Side-chain changes in a minibinder against a DUF1877 protein

The target was a DUF1877 domain-containing protein from Pirellulales.

Target sequence, possibly a single domain: MACRGVHFALTDEQRNQLLALVESQGDVIEFIQEDIEEQWDTEWLCETDKAWDAIHRCLTDGTLSEDDSTPFHWCVLNGSQMYVGDDYVVSFVDVPNVKQVSEAIAPLSESEFRSRYDAIDQEDYGMPLSDEDFEYTWSYFSALRDLFSRAATANRSVLFSVDQ

Starting binder: RYRRYLKEVLRVVEQEFPKYRRNFSPDDMEEIVQEVLERVARRDEEIDEMNDEEFRKFLRRVVRRVIRYYRPPR

A model of the two together, with the target as the first chain:
Amino acid sequence: MACRGVHFALTDEQRNQLLALVESQGDVIEFIQEDIEEQWDTEWLCETDKAWDAIHRCLTDGTLSEDDSTPFHWCVLNGSQMYVGDDYVVSFVDVPNVKQVSEAIAPLSESEFRSRYDAIDQEDYGMPLSDEDFEYTWSYFSALRDLFSRAATANRSVLFSVDQ
Amino acid sequence: RYRRYLKEVLRVVEQEFPKYRRNFSPDDMEEIVQEVLERVARRDEEIDEMNDEEFRKFLRRVVRRVIRYYRPPR
Repeated sequence: MACRGVHFALTDEQRNQLLALVESQGDVIEFIQEDIEEQWDTEWLCETDKAWDAIHRCLTDGTLSEDDSTPFHWCVLNGSQMYVGDDYVVSFVDVPNVKQVSEAIAPLSESEFRSRYDAIDQEDYGMPLSDEDFEYTWSYFSALRDLFSRAATANRSVLFSVDQ
Repeated sequence: RYRRYLKEVLRVVEQEFPKYRRNFSPDDMEEIVQEVLERVARRDEEIDEMNDEEFRKFLRRVVRRVIRYYRPPR
């Protein structure tokens, strides 16, 4: 069953608490669940549902590879890895890099995104490519792009989490 | 297997569910429980190495994730 992902644009307090937990090897998942998710600040989050997989592929090389060399790779899976374990991905993008991600993804048109979606290897993706799945993917990407733009303007870092 | 974890999953779901104040049908609750069981079953070997406290913490983490992000099927 596919896992659901969410992006949070963190306050400075949340960012500082997260970084302190990582440095002290504290419980990052508990912090996410009991602080960030408990607040559920809808102005500063974007659910990507199950679309994060196809979004990442469309922004990068069509795969879920672990390349982290460009802002496109940081957007979903390959920011700074805040958690060690097989049961979650927790990807963090600090303020200067949020601005770079926002600049990189802002100009992507729907037609360019469709071209990238159509190039996904269906067997590797694990489900049929379809107009419905594209519209689902594009809709969530559009919302995600808006979150990154707002976060960049507000000087907020962005945290992505998904259970595996 | 699923039967191995079912009692504890049901107990934790019942404990956590009221905290989210969502109106789920009985069918939704069955789907939530099933999804929790599937996620727990994927970690069967890791769970065998956990003590009771570690297992309860792990299970609470899984249950909270499933309930918060659950979308009823259309």

All structures and effects described here came from computation, and none was measured experimentally.

Round 1 made the replacement Y69A in the binder's third helix. The starting design had no reliable placement on the target, so Y69 had no assignable partners. Computed binding went down. The variant could not be placed either, leaving no contacts to explain the loss.

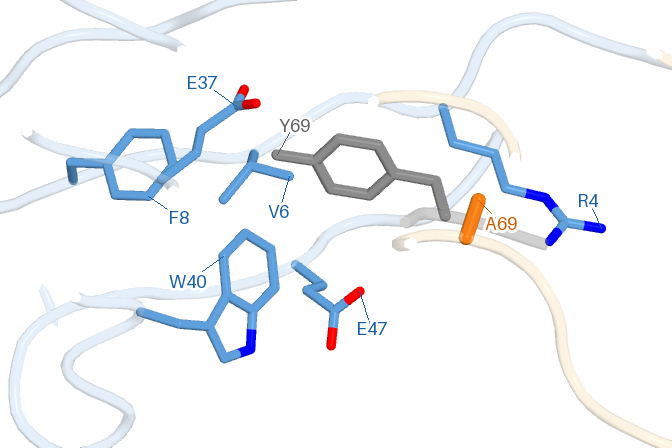
Y69A near target R4, V6, E37 and W40, with the old side chain gray, the new one orange and target residues blue. These views use one predicted model apiece and draw its polar contacts as dashes; the discussion ignores those that don't recur across predictions.

Round 2 combined R61E and R64Y on the same helix, again with no known partners for the old residues. The pair was predicted to destabilize the complex. Placement remained uncertain, and neither replacement could be singled out, so the starting design stayed the current lead.

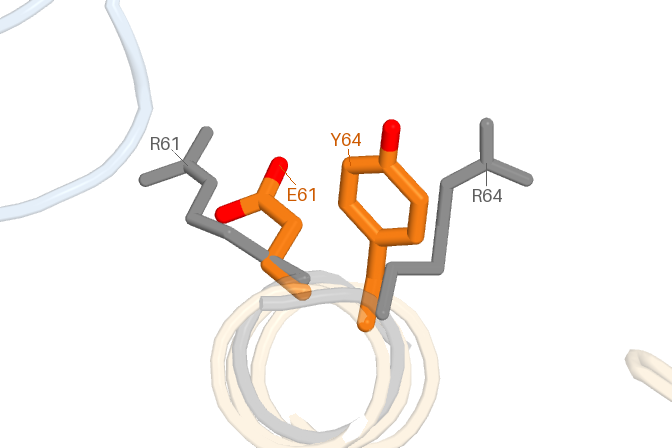
R61E and R64Y, with the old binder overlaid on the new pose and no target residue near enough to draw.

Round 3 tried R71K in the loop after helix 3, where the arginine's contacts were likewise undefined. The result was a large predicted gain, and the variant became the current lead. The binder now adopted a well-defined pose, with K71 forming a salt bridge to target E47 and packing against target D49. A positive charge suits these acidic strand residues, but arginine has one too. Lysine's smaller tip may have fitted better, though the contacts did not establish that.

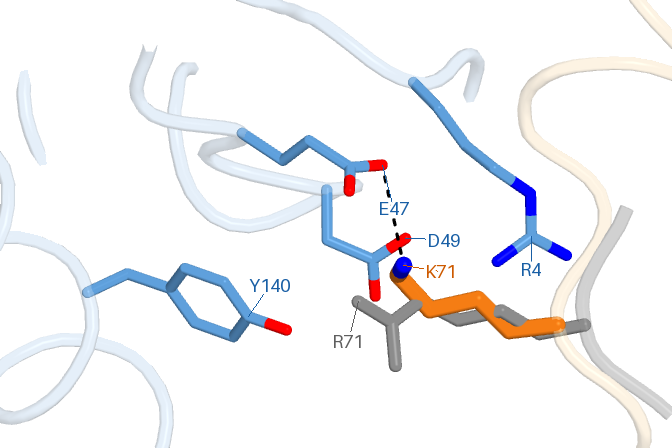
R71K with target R4, E47, D49 and Y140.

Round 4 introduced E38Y in binder helix 2, where the glutamate only grazed target M1. Computed binding fell sharply. The tyrosine packed against M1, but binder E35 lost its salt bridge to target R4, binder R64 lost its bridge to target E38, and binder R43 stopped packing on target D86. The bulky ring probably shifted the binder, costing more than it added.

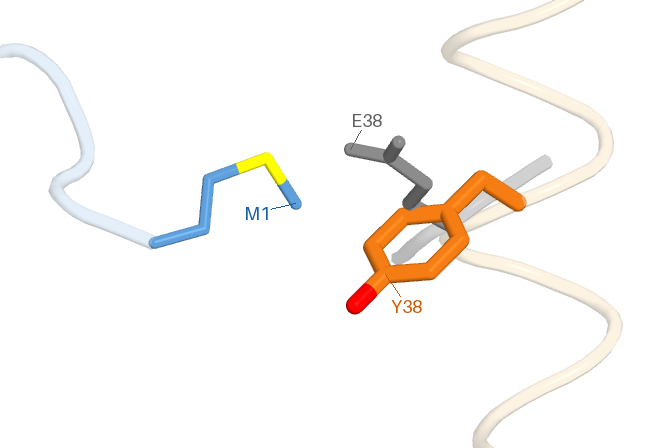
Binder E38Y beside target M1.

Round 5 tested R43F, further along helix 2. The arginine packed against target D86 and D87, made a salt bridge with D86, and hydrogen-bonded to the backbone of target D86 and Q164. This gave a predicted loss. Phenylalanine kept the packing but none of the polar bonds, and binder R61 came away from target Y88. A nonpolar ring was presumably a poor partner for this acidic loop.

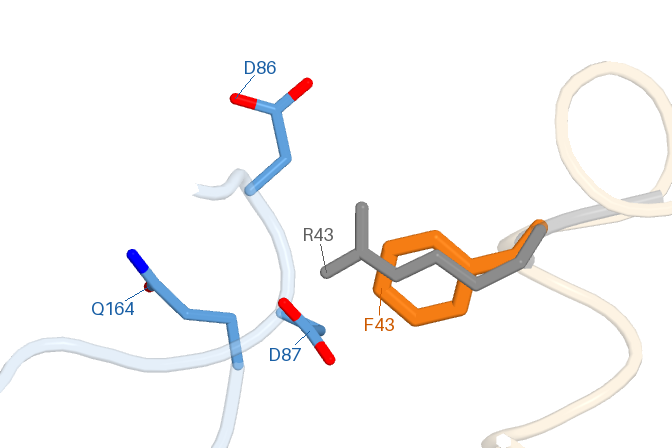
R43F with target D86, D87 and Q164.

Round 6 paired R68M with Y69R in helix 3. R68 formed salt bridges with target E37 and E38, bonded to the E37 backbone, and packed on E37 and W40. Y69 lay against target R4, V6, E37, W40 and E47 and hydrogen-bonded to E37. The change was predicted to destabilize the complex greatly, and the pose was no longer dependable. Losing a charge beside the glutamates and losing the aromatic packing could each have contributed.

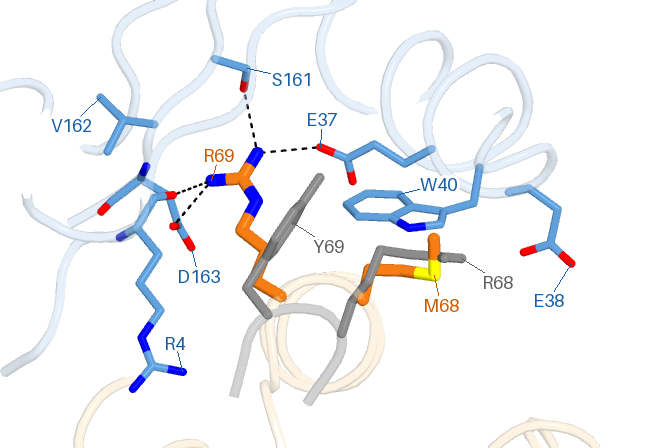
R68M and Y69R with target residues including R4, E37, E38 and W40.

Round 7 brought E8A in helix 1 and M29L in helix 2, neither at a position in sustained contact with the target. Computed binding rose, and both were carried forward in the current lead. The new residues also stayed clear of the target, so contacts did not account for the gain. Alanine and leucine favor helices and may have steadied the binder's fold, but their separate contributions were unknown.

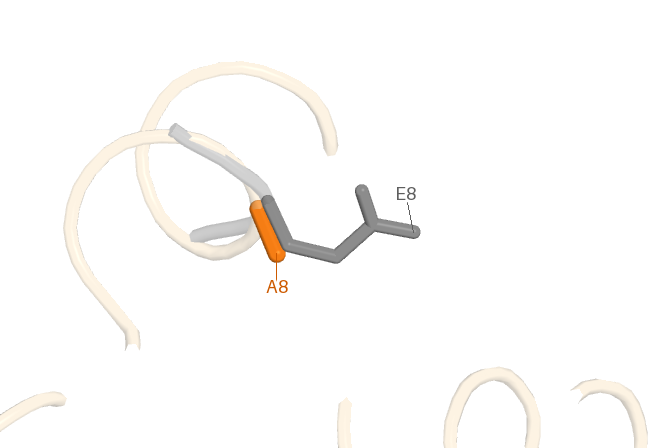
E8A, with no target residue close enough to draw.

Round 8 made R65K in helix 3. R65 formed salt bridges with target E37 and D163, packed on Y88 and D163, and hydrogen-bonded to S161 and to the backbone of target R4 and S161. A large predicted loss followed, and the binder could no longer be placed with confidence. Charge alone was evidently insufficient. Arginine's broad, flat guanidinium can donate hydrogen bonds in several directions, a network that the shorter lysine probably could not span.

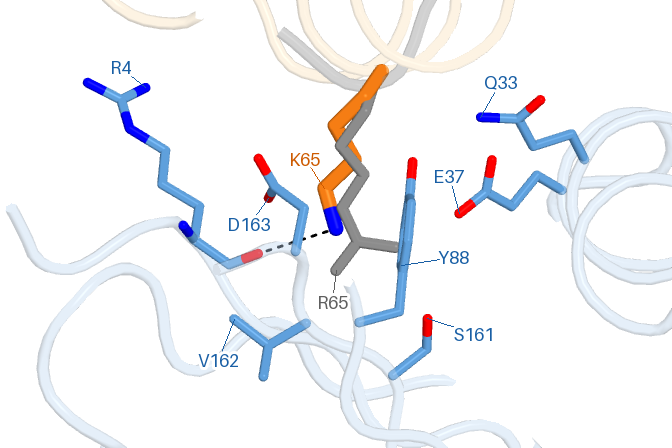
R65K with target residues including R4, E37, Y88, S161 and D163.

Round 9 joined K57T, in helix 3, with K71E. K57 made a salt bridge to target D27, while K71 bridged to target E47 and rested on D49. Computed binding dropped steeply, with no trustworthy pose remaining. Threonine could not supply the first bridge, and glutamate would likely repel E47 and D49, though the damage could not be apportioned.

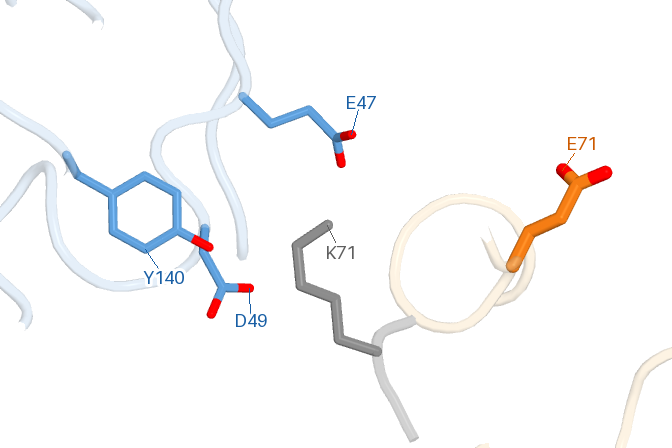
K71E near target E47, D49 and Y140, with the variant overlaid on the earlier pose.

Round 10 tried E35K in helix 2 and R61L in helix 3. E35 was paired with target R4. R61 formed salt bridges with target D27 and D87, packed on I29 and Y88, and shared a backbone hydrogen bond with Q33. Together the replacements were predicted to destabilize the complex severely, and the binding mode became uncertain. Lysine would face a like charge in target R4, and leucine offered nothing to the aspartates, so either could have been responsible.

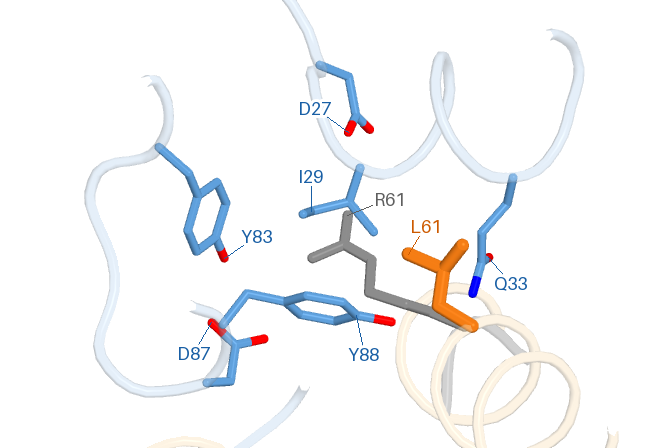
R61L near target D27, I29, Q33, D87 and Y88, with the variant overlaid on the earlier pose.

Round 11 combined R60E and Y69F in helix 3. R60 had a salt bridge to target E34, and Y69 occupied its patch around target V6 and W40, hydrogen-bonding to E37. The predicted loss was large. E60 made no lasting target contact, while F69 kept most of the packing but lost target E47 and the bond to E37. Binder R68 switched its backbone partner from target E37 to Q33, binder R61 left target Y88, and binder R64 lost its bridge to target E38. The reversed charge, the missing hydroxyl or both may have displaced the helix.

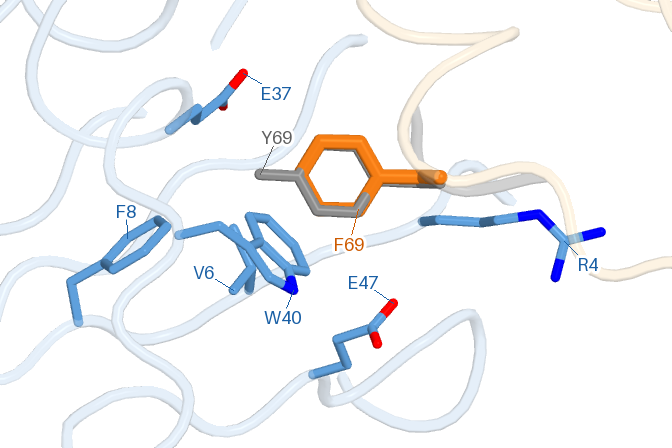
Y69F with target R4, V6, F8, E37, W40 and E47.

Round 12 put R61L together with R65P, replacing the arginine that reached target D27 and D87 and the one that linked target E37, S161 and D163. Computed binding went far down, and no convincing pose emerged. Both sets of salt bridges were now impossible, and proline may also have disrupted helix 3.

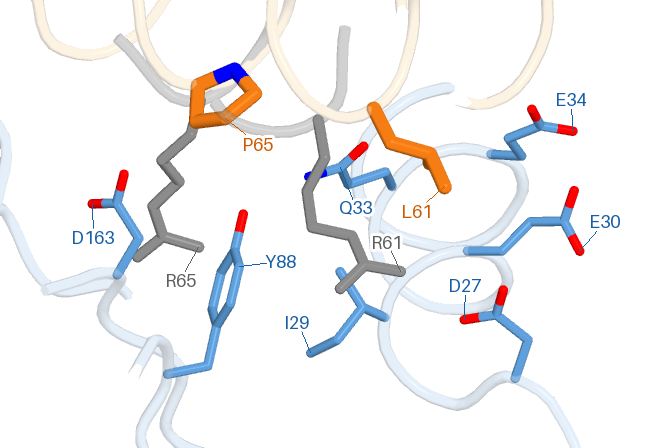
R65P and R61L with target residues including D27, I29, Q33, Y88 and D163.

Round 13 tested F58W in helix 3, where the phenylalanine had no consistent target partner. Computed binding was essentially unchanged, and the replacement was not kept. Tryptophan just brushed target D87, apparently too lightly to matter.

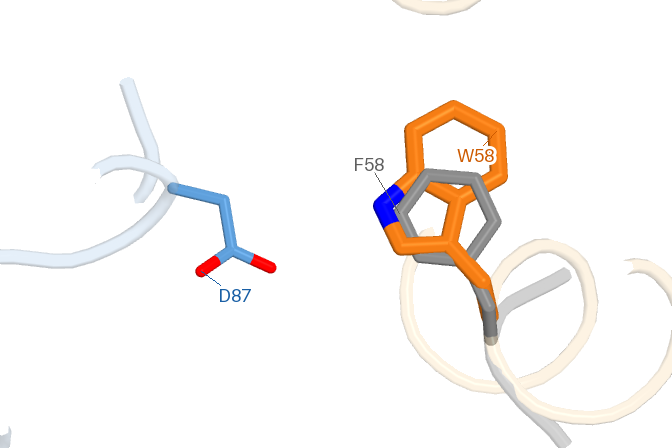
F58W beside target D87.

Round 14 made R39K in helix 2. R39 formed a salt bridge with target D163 but also sat near the positive charge of target R4. This was predicted to stabilize the complex, and K39 joined the current lead. Lysine retained the bridge, packed against target M1 and hydrogen-bonded to the backbone of target A2. The close approach to R4 disappeared, suggesting that the slimmer side chain eased repulsion while fitting the target's N-terminus.

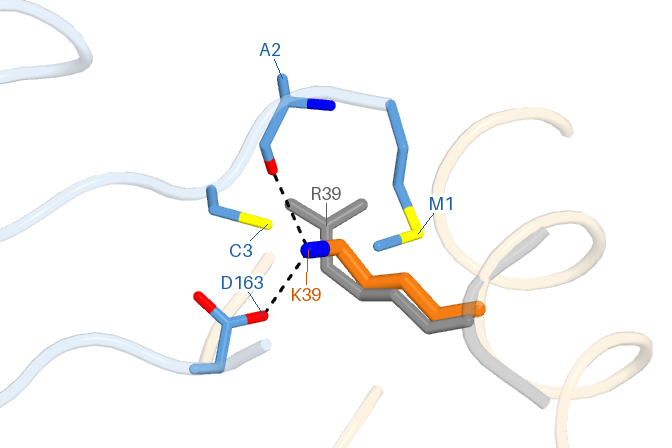
R39K with target M1, A2, C3 and D163.

Round 15 paired R42K and E46K in helix 2. R42 packed on target M1 and bonded to the backbone of target Q164, whereas E46 had no regular contact. There was no appreciable predicted change, so the current lead stood. K42 reproduced the arginine's contacts and K46 gained a salt bridge to target D86, but binder R43 stopped packing on D86. These effects may have offset each other.

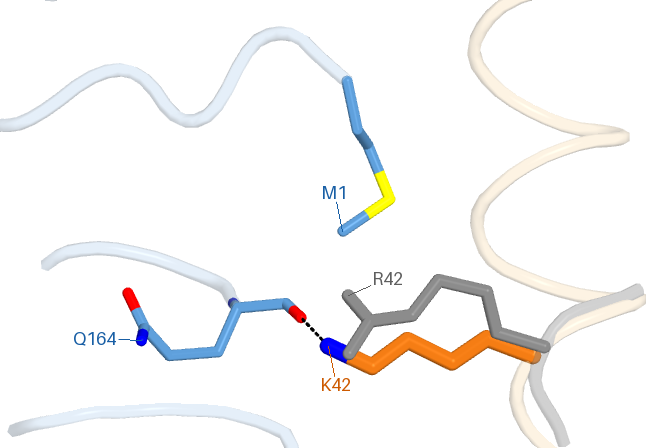
R42K with target M1 and Q164.

Round 16 tried R61Y. In the current lead, R61 bridged to target D27, packed on I29 and Y88, and had its backbone hydrogen bond with Q33. Computed binding went down markedly. Tyrosine kept that bond, packed against target I29, E30 and Q33, and hydrogen-bonded to E30, but gave up D27 and Y88. The position seemed to need arginine's charge and reach, consistent with the losses in the paired rounds that placed glutamate or leucine there.

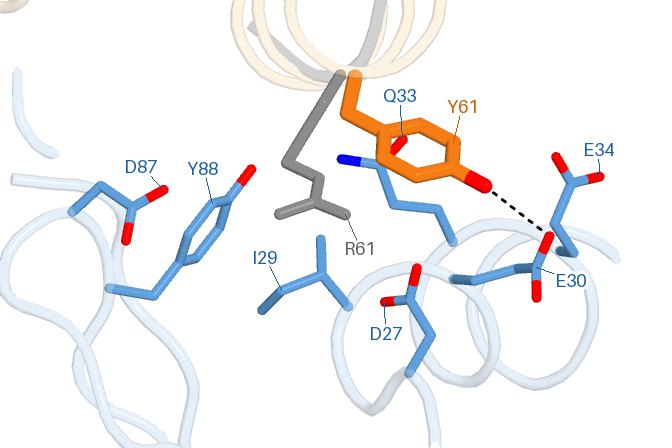
R61Y with target residues including D27, I29, E30, Q33 and Y88.

The best design overall was the one from round 14, carrying E8A, M29L, R39K and R71K. It had a confidently modelled interface and a large predicted gain over the start.

Final binder: RYRRYLKAVLRVVEQEFPKYRRNFSPDDLEEIVQEVLEKVARRDEEIDEMNDEEFRKFLRRVVRRVIRYYKPPR

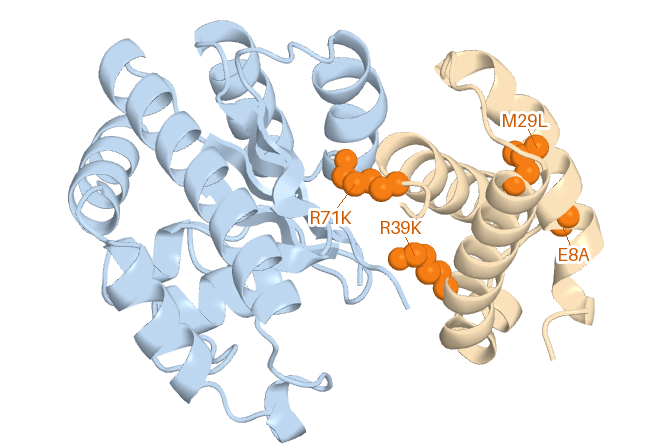
The final complex, with the target pale blue, the binder pale orange and the side chains that differ from the start as orange spheres.

For this target, the predictions favor a positively charged helix 3 facing the acidic surface. Binder K57 and R61 meet target D27, while binder R60, R64 and R68 serve target E34, E37 and E38, and binder R65 ties target E37 to S161 and D163. Single replacements support arginine at 61 and 65 most clearly. Tyrosine at 69 appears to suit the patch around target V6 and W40, although its packing and hydrogen bond were tested only alongside other changes once a pose existed.

Helix 2 is predicted to do best with an acidic E35 opposite target R4, glutamate rather than a bulky ring at 38, and arginine at 43 for the target's D86 loop. Lysine is favored over arginine at binder 39 and 71, yet disfavored at 65, so the shape of each basic side chain matters. The predictions argue against trading salt bridges for aromatic packing, reversing charges at the interface, or putting proline in helix 3.